# Mutating a nanobody against a fungal DRBM domain

The starting design is a nanobody (VHH) of 118 residues, set against a DRBM domain-containing protein from Russulaceae. The target sequence may be just one domain of that protein.

Target sequence: MADRDYPVVLNNLLQNHPSGNLSHNLHYTFTQEGPDNKATHIATAIYRGNPYGVGRGTSKSAARKNAAKATYEEFSRDGVPGTQA

Starting nanobody: QVQLQESGGGLVQAGGSLRLSCAASAALSDLIIVGWYRQAPGKERAAAAAAFSNGGTIAADSVKGRFTISRDNAKNTVYLQMNSLKPEDTAVYYCAAYFRYTSSYFYWGQGTQVTVSS

Predicted complex (target, then binder):
């Protein structure tokens, strides 16, 4: 079962966008919840200073993958923010 | 589905203060991330301040020391205290929040207008 590398997939969507390379607008922020030894990591994709997809996981890497997946799905469905007419 | 409703905007003189409210339809014990975002005429919406359930906060450089986020869990309401207001703070202010166990995206309010006159 292929587990798409959604941080790369999302970066490629932005990097190769017809409006030009938009990938520099994307960053991830992290927080966590729960007891120290059982924390759930929470990643948020920030695009042009605004929050979009949120992902949860047992590591920052897993949380980022899930945040990127949610963001990619939203941008694919609705367009990349700031590029719609 | 979570609904957010902002209130408390209005017209204020430069140097004045306002407190914005963001009432949530979900319990704030499930609130993980909350932020206030603002959009001035002709500009992109941008973050002003945010708070995290673990106690962390961030603020844009332009509002540091002037804006403070607080909450009242009994009323399911988040507040933005805005002090020493300047004309450049004029914008529509939105609250946006991520709640545990609801979705993989932020819920947004419809916005409240803040106008700061000289």
């Amino acid at each position: 079962m292929a587990d798409r590398d959604y941080p790369v997939v999302l970066n490629n969507l932005l990097q190769n966008h017809p409006s030009g390379n938009l990938s520099h607008n994307l960053h991830y922020t992290f927080t966590q919840e729960g007891p120290d030894n059982k924390a759930t990591h929470i990643a948020t994709a920030i695009y042009r200073g605004n929050p979009y997809g949120v992902g949860r996981g047992t590591s920052k890497s897993a949380a980022r993958k899930n945040a990127a997946k949610a963001t990619y799905e939203e941008f694919s469905r609705d367009g990349v923010p700031g590029t719609q007419a | 589905q979570v609904q957010l409703q902002e209130s408390g905007g209005g017209l204020v003189q430069a140097g004045g203060s306002l407190r914005l409210s963001c009432a949530a339809s979900a319990a704030l014990s499930d609130l993980i991330i909350v932020g206030w975002y603002r959009q001035a005429p002709g500009k992109e919406r941008a973050a002003a301040a945010a708070a995290f359930s673990n106690g962390g906060t961030i603020a844009a450089d332009s509002v540091k020391g002037r804006f403070t986020i607080s909450r009242d869990n009994a009323k399911n309401t988040v507040y933005l205290q805005m002090n020493s207001l300047k004309p450049e703070d004029t914008a529509v202010y939105y609250c946006a929040a991520y709640f545990r166990y609801t979705s993989s995206y932020f819920y947004w309010g419809q916005g409240t207008q803040v106008t700061v006159s000289s």

Residues are numbered sequentially along each chain, not by an antibody scheme. Every structure and binding effect described here is computed, not measured.

The nanobody sits on the target's β-strands and an adjoining loop. From CDR3, S104 pairs backbone to backbone with target V54, and R100 forms a salt bridge with target E33. Binder Y98 rests on target V54, while binder F106 lies across target T44, P51 and V54. In CDR2, N54 hydrogen-bonds to target T31.

The framework also takes part. Its Y37 lies against target N50 and P51, and its W108 against P51. Binder R45 hydrogen-bonds to target N50, and binder E44 forms a salt bridge with target R48.

Each round mutates the incumbent, the best design so far, and is judged against it. Mutated positions always belong to the binder.

## Round 1: Y105->R

Is complex formation favoured or disfavoured by Y105->R? It is predicted to be strongly disfavoured.

In the starting design, Y105 of CDR3 only grazes target Y52 and E74. Arginine might seem a natural partner for that glutamate, yet the variant has no reliable pose. Such light contacts do not explain so large a loss. The starting design remains the incumbent.

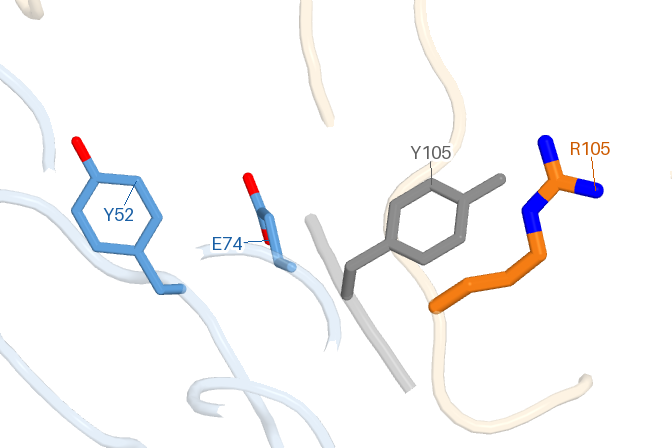
Y105->R near target Y52 and E74, with the old side chain in gray, the new one in orange and target residues in blue. Throughout, dashed lines are the polar contacts of just the one model drawn; the description keeps to bonds found in a majority of the models.

## Round 2: F52->Y/T102->R/Y105->R

What does F52->Y/T102->R/Y105->R do to affinity for the target? It raises predicted affinity greatly.

In CDR2, F52 only brushes target T31, whereas tyrosine settles against it. Tyrosine keeps the ring and adds a hydroxyl, which may suit the partly polar surface of a threonine. In CDR3, position 102 has no lasting target contact before or after, and R105 grazes target Y52 and E74 much as Y105 does.

This round cannot divide the credit, but it shows that a mutation that fares badly alone can belong to a better combination. All three mutations are carried forward.

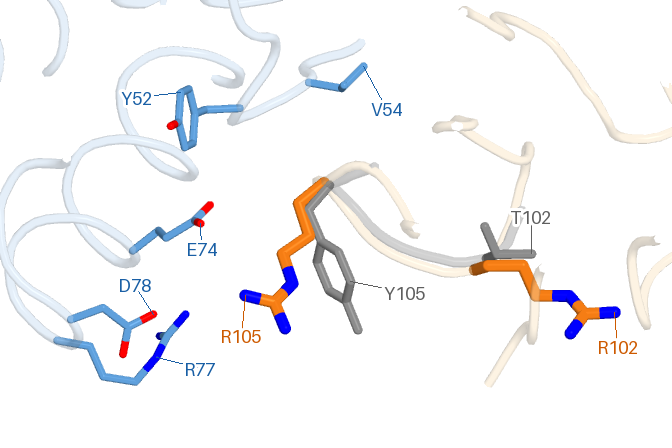
Y105->R and T102->R, with target Y52, V54, E74, R77 and D78.

## Round 3: R105->A

Would you agree that the R105->A variant is a better binder than the incumbent? No, it is predicted to bind worse.

Both side chains make only glancing contact with target Y52 and E74, so the contacts offer little explanation. Arginine may gain some loose attraction to E74 in this background, although round 1 shows that it is no advantage everywhere. R105 stays.

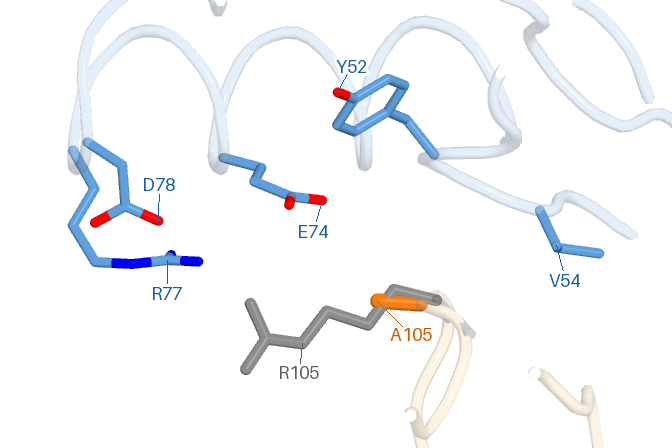
R105->A, with target Y52, V54, E74, R77 and D78.

## Round 4: N54->Y/R100->H/R105->G

Is the N54->Y/R100->H/R105->G variant better than the incumbent, worse, or the same? Its predicted binding is far worse.

In the incumbent, binder N54 hydrogen-bonds to target T31. Binder R100 pairs with target E33 while lying near the like charge of target R56, and R105 is peripheral. The variant cannot be placed with confidence.

Tyrosine is much bulkier than asparagine, histidine is shorter than arginine and mostly uncharged, and glycine loosens the backbone. Any of these could contribute, and none is kept.

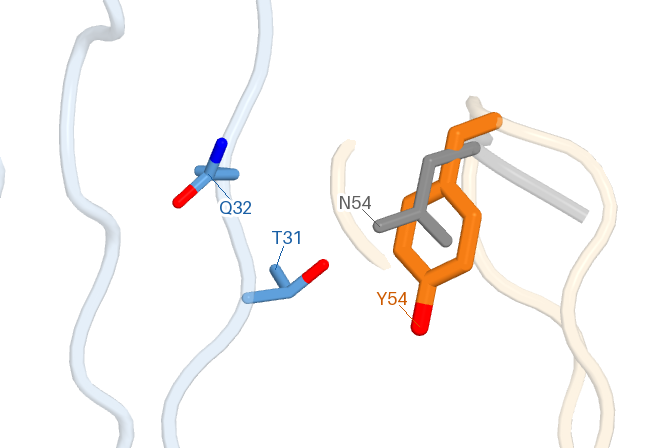
N54->Y beside target T31 and Q32, with the variant laid onto the earlier design's pose.

## Round 5: Y98->M

How does Y98->M alter recognition of the target? Modelled recognition worsens sharply.

Y98 of CDR3 presses its ring against V54, on a target strand. With methionine, no dependable pose emerges. Since methionine is also hydrophobic, the position probably needs more than a greasy side chain, perhaps the breadth and rigidity of a ring. Y98 is retained.

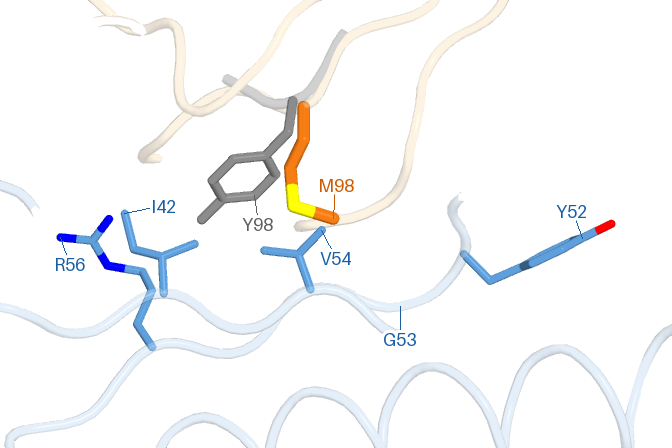
Y98->M near target I42, Y52, G53, V54 and R56, with the variant laid onto the earlier design's pose.

## Round 6: I32->V

Does the I32->V variant show enhanced affinity over the incumbent? Yes, its predicted affinity is enhanced.

I32 of CDR1 just reaches target E33 and I42. Valine, smaller by one carbon, fits against E33, and binder S53 gains a hydrogen bond to the same glutamate. A plausible reading is that trimming the side chain lets CDR1 and CDR2 close around E33. The variant becomes the incumbent.

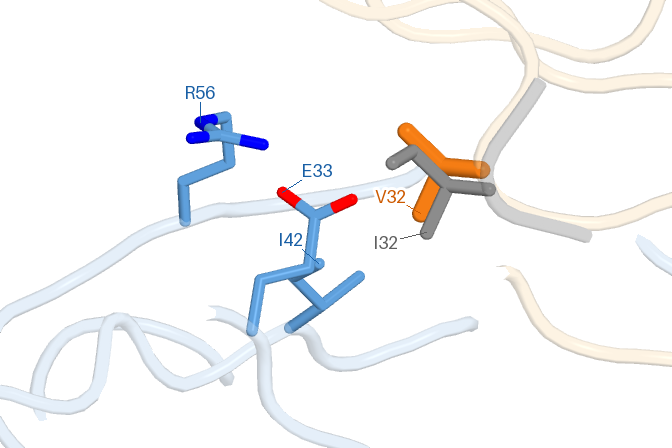
I32->V, with target E33, I42 and R56.

## Round 7: Y52->F

Does Y52->F favour or disfavour formation of the complex? The prediction is that it heavily disfavours it.

Binder Y52 lies against target T31. Phenylalanine makes only faint contact there, and the pose shifts. This reverses one mutation from round 2 on its own, and shows that the tyrosine matters in the current design. Because the two residues differ only by a hydroxyl, that group probably helps seat CDR2 on the strand. Y52 stays.

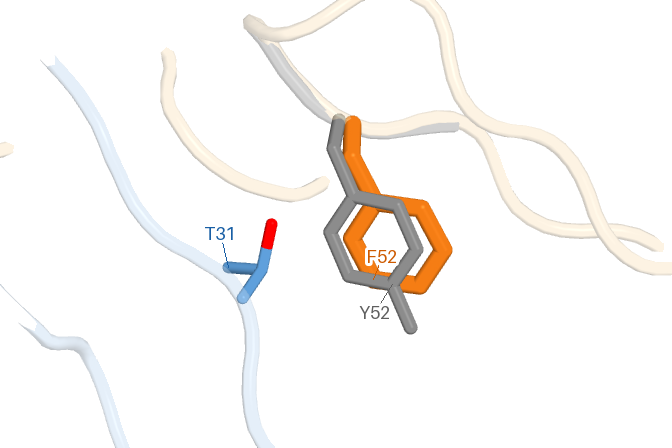
Y52->F beside target T31.

## Round 8: V32->Y

What happens to affinity with V32->Y? Computed affinity falls steeply.

V32 nestles against target E33, but the tyrosine variant has no trustworthy pose. With valine already preferred to isoleucine, the likely reason is that this spot has too little room for an aromatic ring. The incumbent keeps V32.

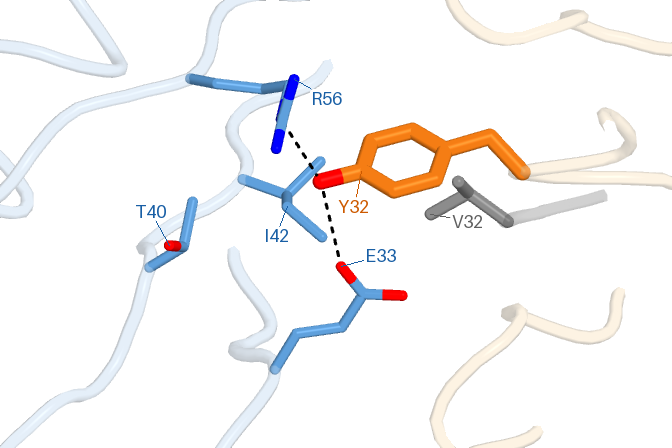
V32->Y, with target E33, T40, I42 and R56.

## Round 9: Y101->E

Someone claims that the Y101->E variant binds better than the incumbent. Do you agree? No, the two are predicted to be about equal.

Y101 of CDR3 skims target R56. Glutamate could in principle pair with that arginine, but it makes no steady contact with the target. Little seems to be lost and nothing gained, so a nearby opposite charge is no guarantee of a salt bridge. The incumbent is unchanged.

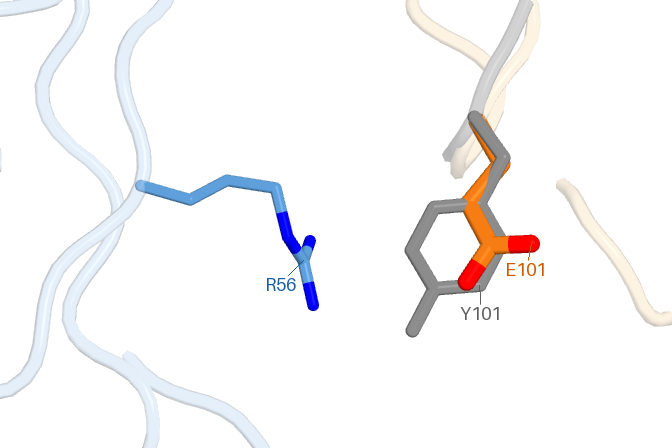
Y101->E near target R56.

## Round 10: I33->L

Does I33->L make binding better, make it worse, or leave it the same? It is expected to make it much worse.

I33 of CDR1 lightly touches target I42 and T44, and leucine leans more firmly on T44. Other contacts appear too. Binder V32 meets target I42, binder A47 pairs with target G49 through their backbones, and binder Y52 hydrogen-bonds to the backbone of target T29.

However, binder V32 and S53 both lose target E33, and binder S104 loses its backbone pairing with target V54. Moving the side-chain branch outward apparently rearranges the interface, and the new contacts seem to be worth less than the old. I33 is retained.

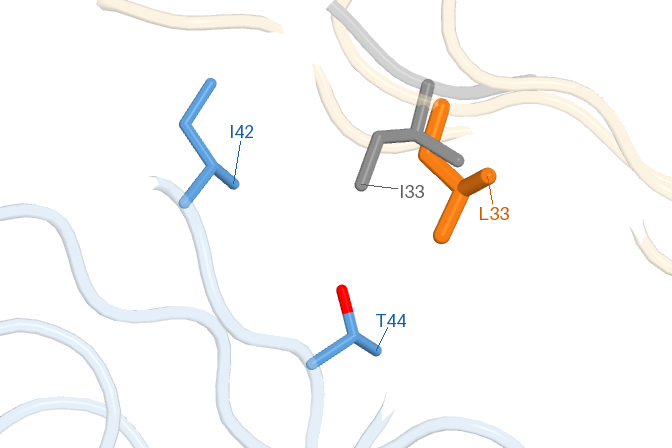
I33->L beside target I42 and T44.

## Round 11: R100->S

How does recognition of the target change with R100->S? It is predicted to deteriorate badly.

R100 forms a salt bridge with target E33 but also sits close to target R56. Serine would remove that possible repulsion, yet it has neither the charge nor the reach for the bridge, and the variant finds no convincing pose. The attraction appears to outweigh the repulsion, and R100 stays.

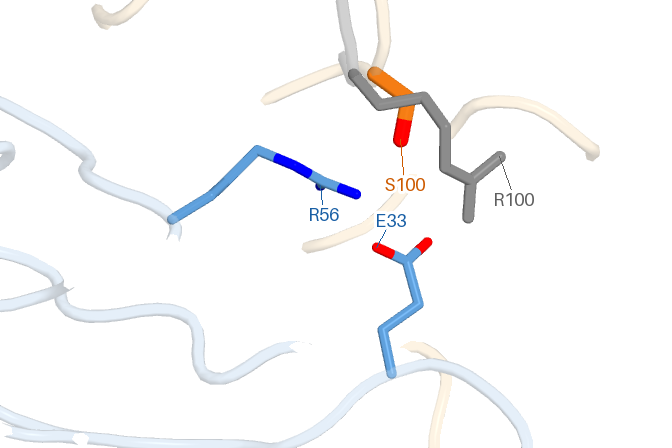
R100->S, with target E33 and R56.

## Round 12: R100->A

Is affinity enhanced in the R100->A variant? No, predicted affinity is greatly diminished.

The salt bridge to target E33 disappears, and alanine makes no stable target contact in its place. A small nonpolar residue thus suffers a large loss just as a small polar one does, which points to a need for arginine's length and charge. The mutation is dropped.

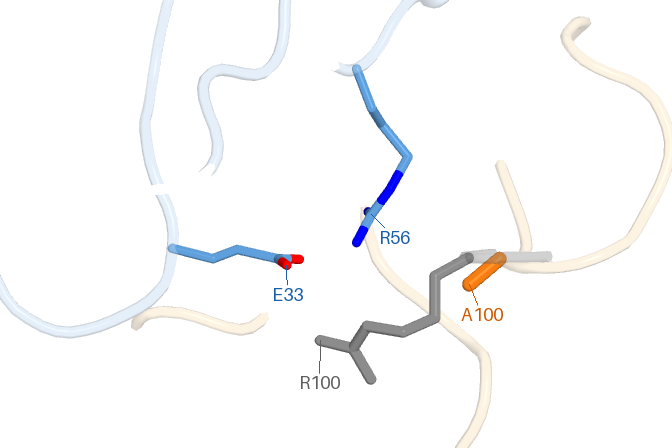
R100->A, with target E33 and R56.

## Round 13: V32->I/I33->L/S104->T

Is complex formation helped or hindered by V32->I/I33->L/S104->T? In the model it is severely hindered.

In the incumbent, V32 rests on target E33, I33 brushes target I42 and T44, and S104 pairs with the backbone of target V54. The variant yields no reliable pose.

Each change looks conservative, but I32 and L33 have each already fared worse than the residue they replace here. The effect of threonine at 104 cannot be separated from theirs. None of the three is kept.

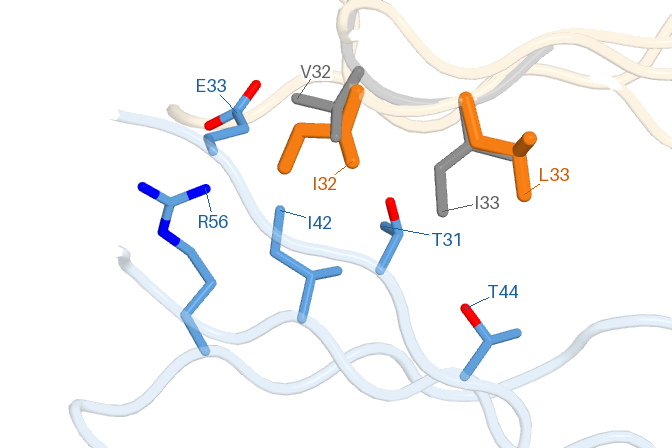
V32->I and I33->L near target T31, E33, I42, T44 and R56, with the variant laid onto the earlier design's pose.

## Round 14: Y98->E

What effect does Y98->E have on affinity? It lowers predicted affinity by a wide margin.

Y98 covers target V54, and the glutamate variant cannot be confidently positioned. A carboxylate is a poor partner for a valine side chain. Since uncharged methionine also does badly, loss of the ring is the likelier shared cause. Y98 stays.

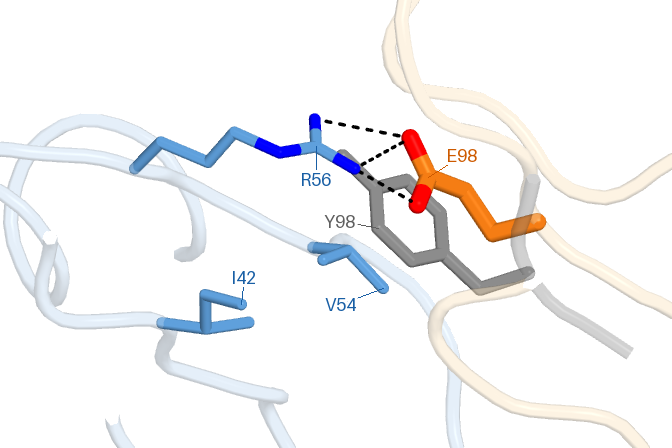
Y98->E, with target I42, V54 and R56.

## Round 15: S103->G

Would you accept that the S103->G variant binds better than the incumbent? Yes, it is predicted to bind better.

Neither serine nor glycine at this CDR3 position keeps a contact with the target, so the contacts do not account for the gain. Glycine allows backbone angles that other residues disfavour, and may ease the loop just before binder S104 pairs with target V54. The variant becomes the incumbent.

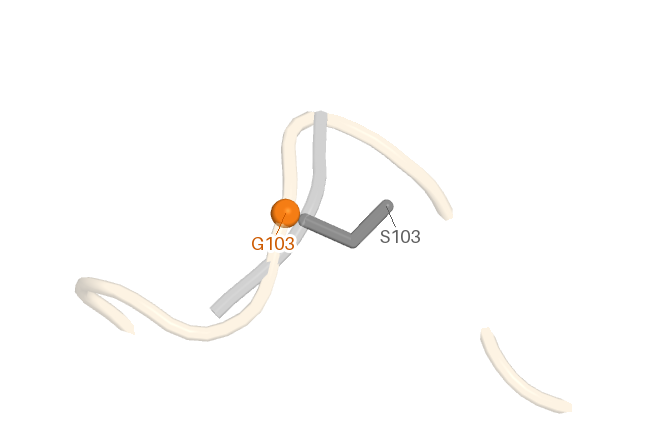
S103->G, with no target residue close enough to be drawn.

## Round 16: I33->G

Does the I33->G variant come out better than the incumbent, worse, or the same? Its computed binding is far worse.

I33 lightly touches target T31, I42 and T44, while glycine holds no contact. Binder W108 gains a contact with target N50, but binder V32 and S53 lose target E33, and binder Y52 comes away from target T31.

Both leucine and glycine therefore disturb the contacts around E33. Isoleucine probably matters less for what it touches than for how its shape positions its neighbours. I33 is retained.

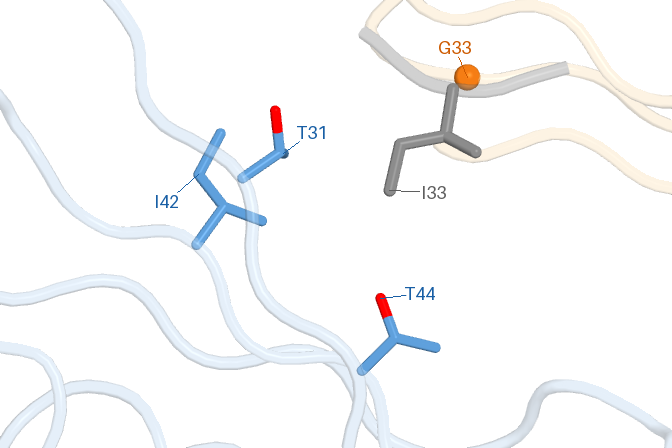
I33->G, with target T31, I42 and T44.

## The final design

The best design is the round 15 variant, which carries I32->V/F52->Y/T102->R/S103->G/Y105->R. It is predicted to bind far better than the starting design, and its interface is modelled with confidence.

Final nanobody: QVQLQESGGGLVQAGGSLRLSCAASAALSDLVIVGWYRQAPGKERAAAAAAYSNGGTIAADSVKGRFTISRDNAKNTVYLQMNSLKPEDTAVYYCAAYFRYRGSRFYWGQGTQVTVSS

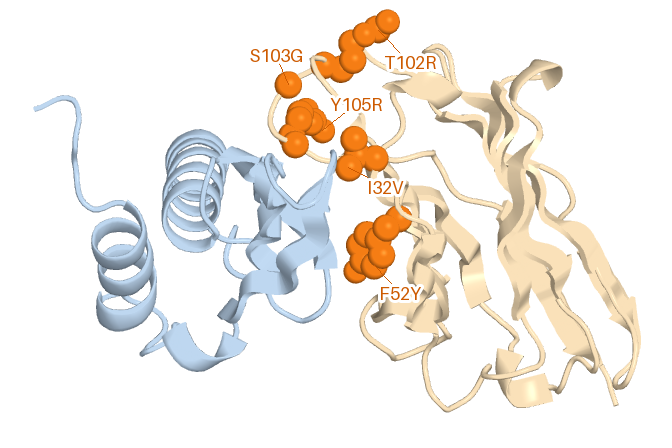
The final complex, with the target in pale blue, the binder in pale orange and the side chains that differ from the start as orange spheres.

## What this target wants from a binder

Around target E33, the predictions favour a long, positive side chain at binder position 100, a compact valine at 32 and a hydrogen bond from S53. At target T31, they favour tyrosine over phenylalanine at binder position 52, alongside binder N54, which hydrogen-bonds to T31 and the backbone of target Q32. Isoleucine at binder position 33 appears to hold this region in place.

On the patch formed by target T44, P51 and V54, the favoured design presents the aromatic rings of Y37, Y98, F106 and W108, though only Y98 is tested by mutation. Binder S104 pairs with the backbone of target V54, while framework E44 and R45, both untested, hold target R48 and N50.

At the margins, the predictions favour glycine at binder position 103 and arginine over alanine at 105, although that arginine depends on its background. Position 101 tolerates glutamate, and the contribution of R102 is unresolved.

The predictions argue against extra bulk at binder position 32, leucine or glycine at 33, removal of the hydroxyl at 52, loss of the ring at 98 and small neutral residues at 100.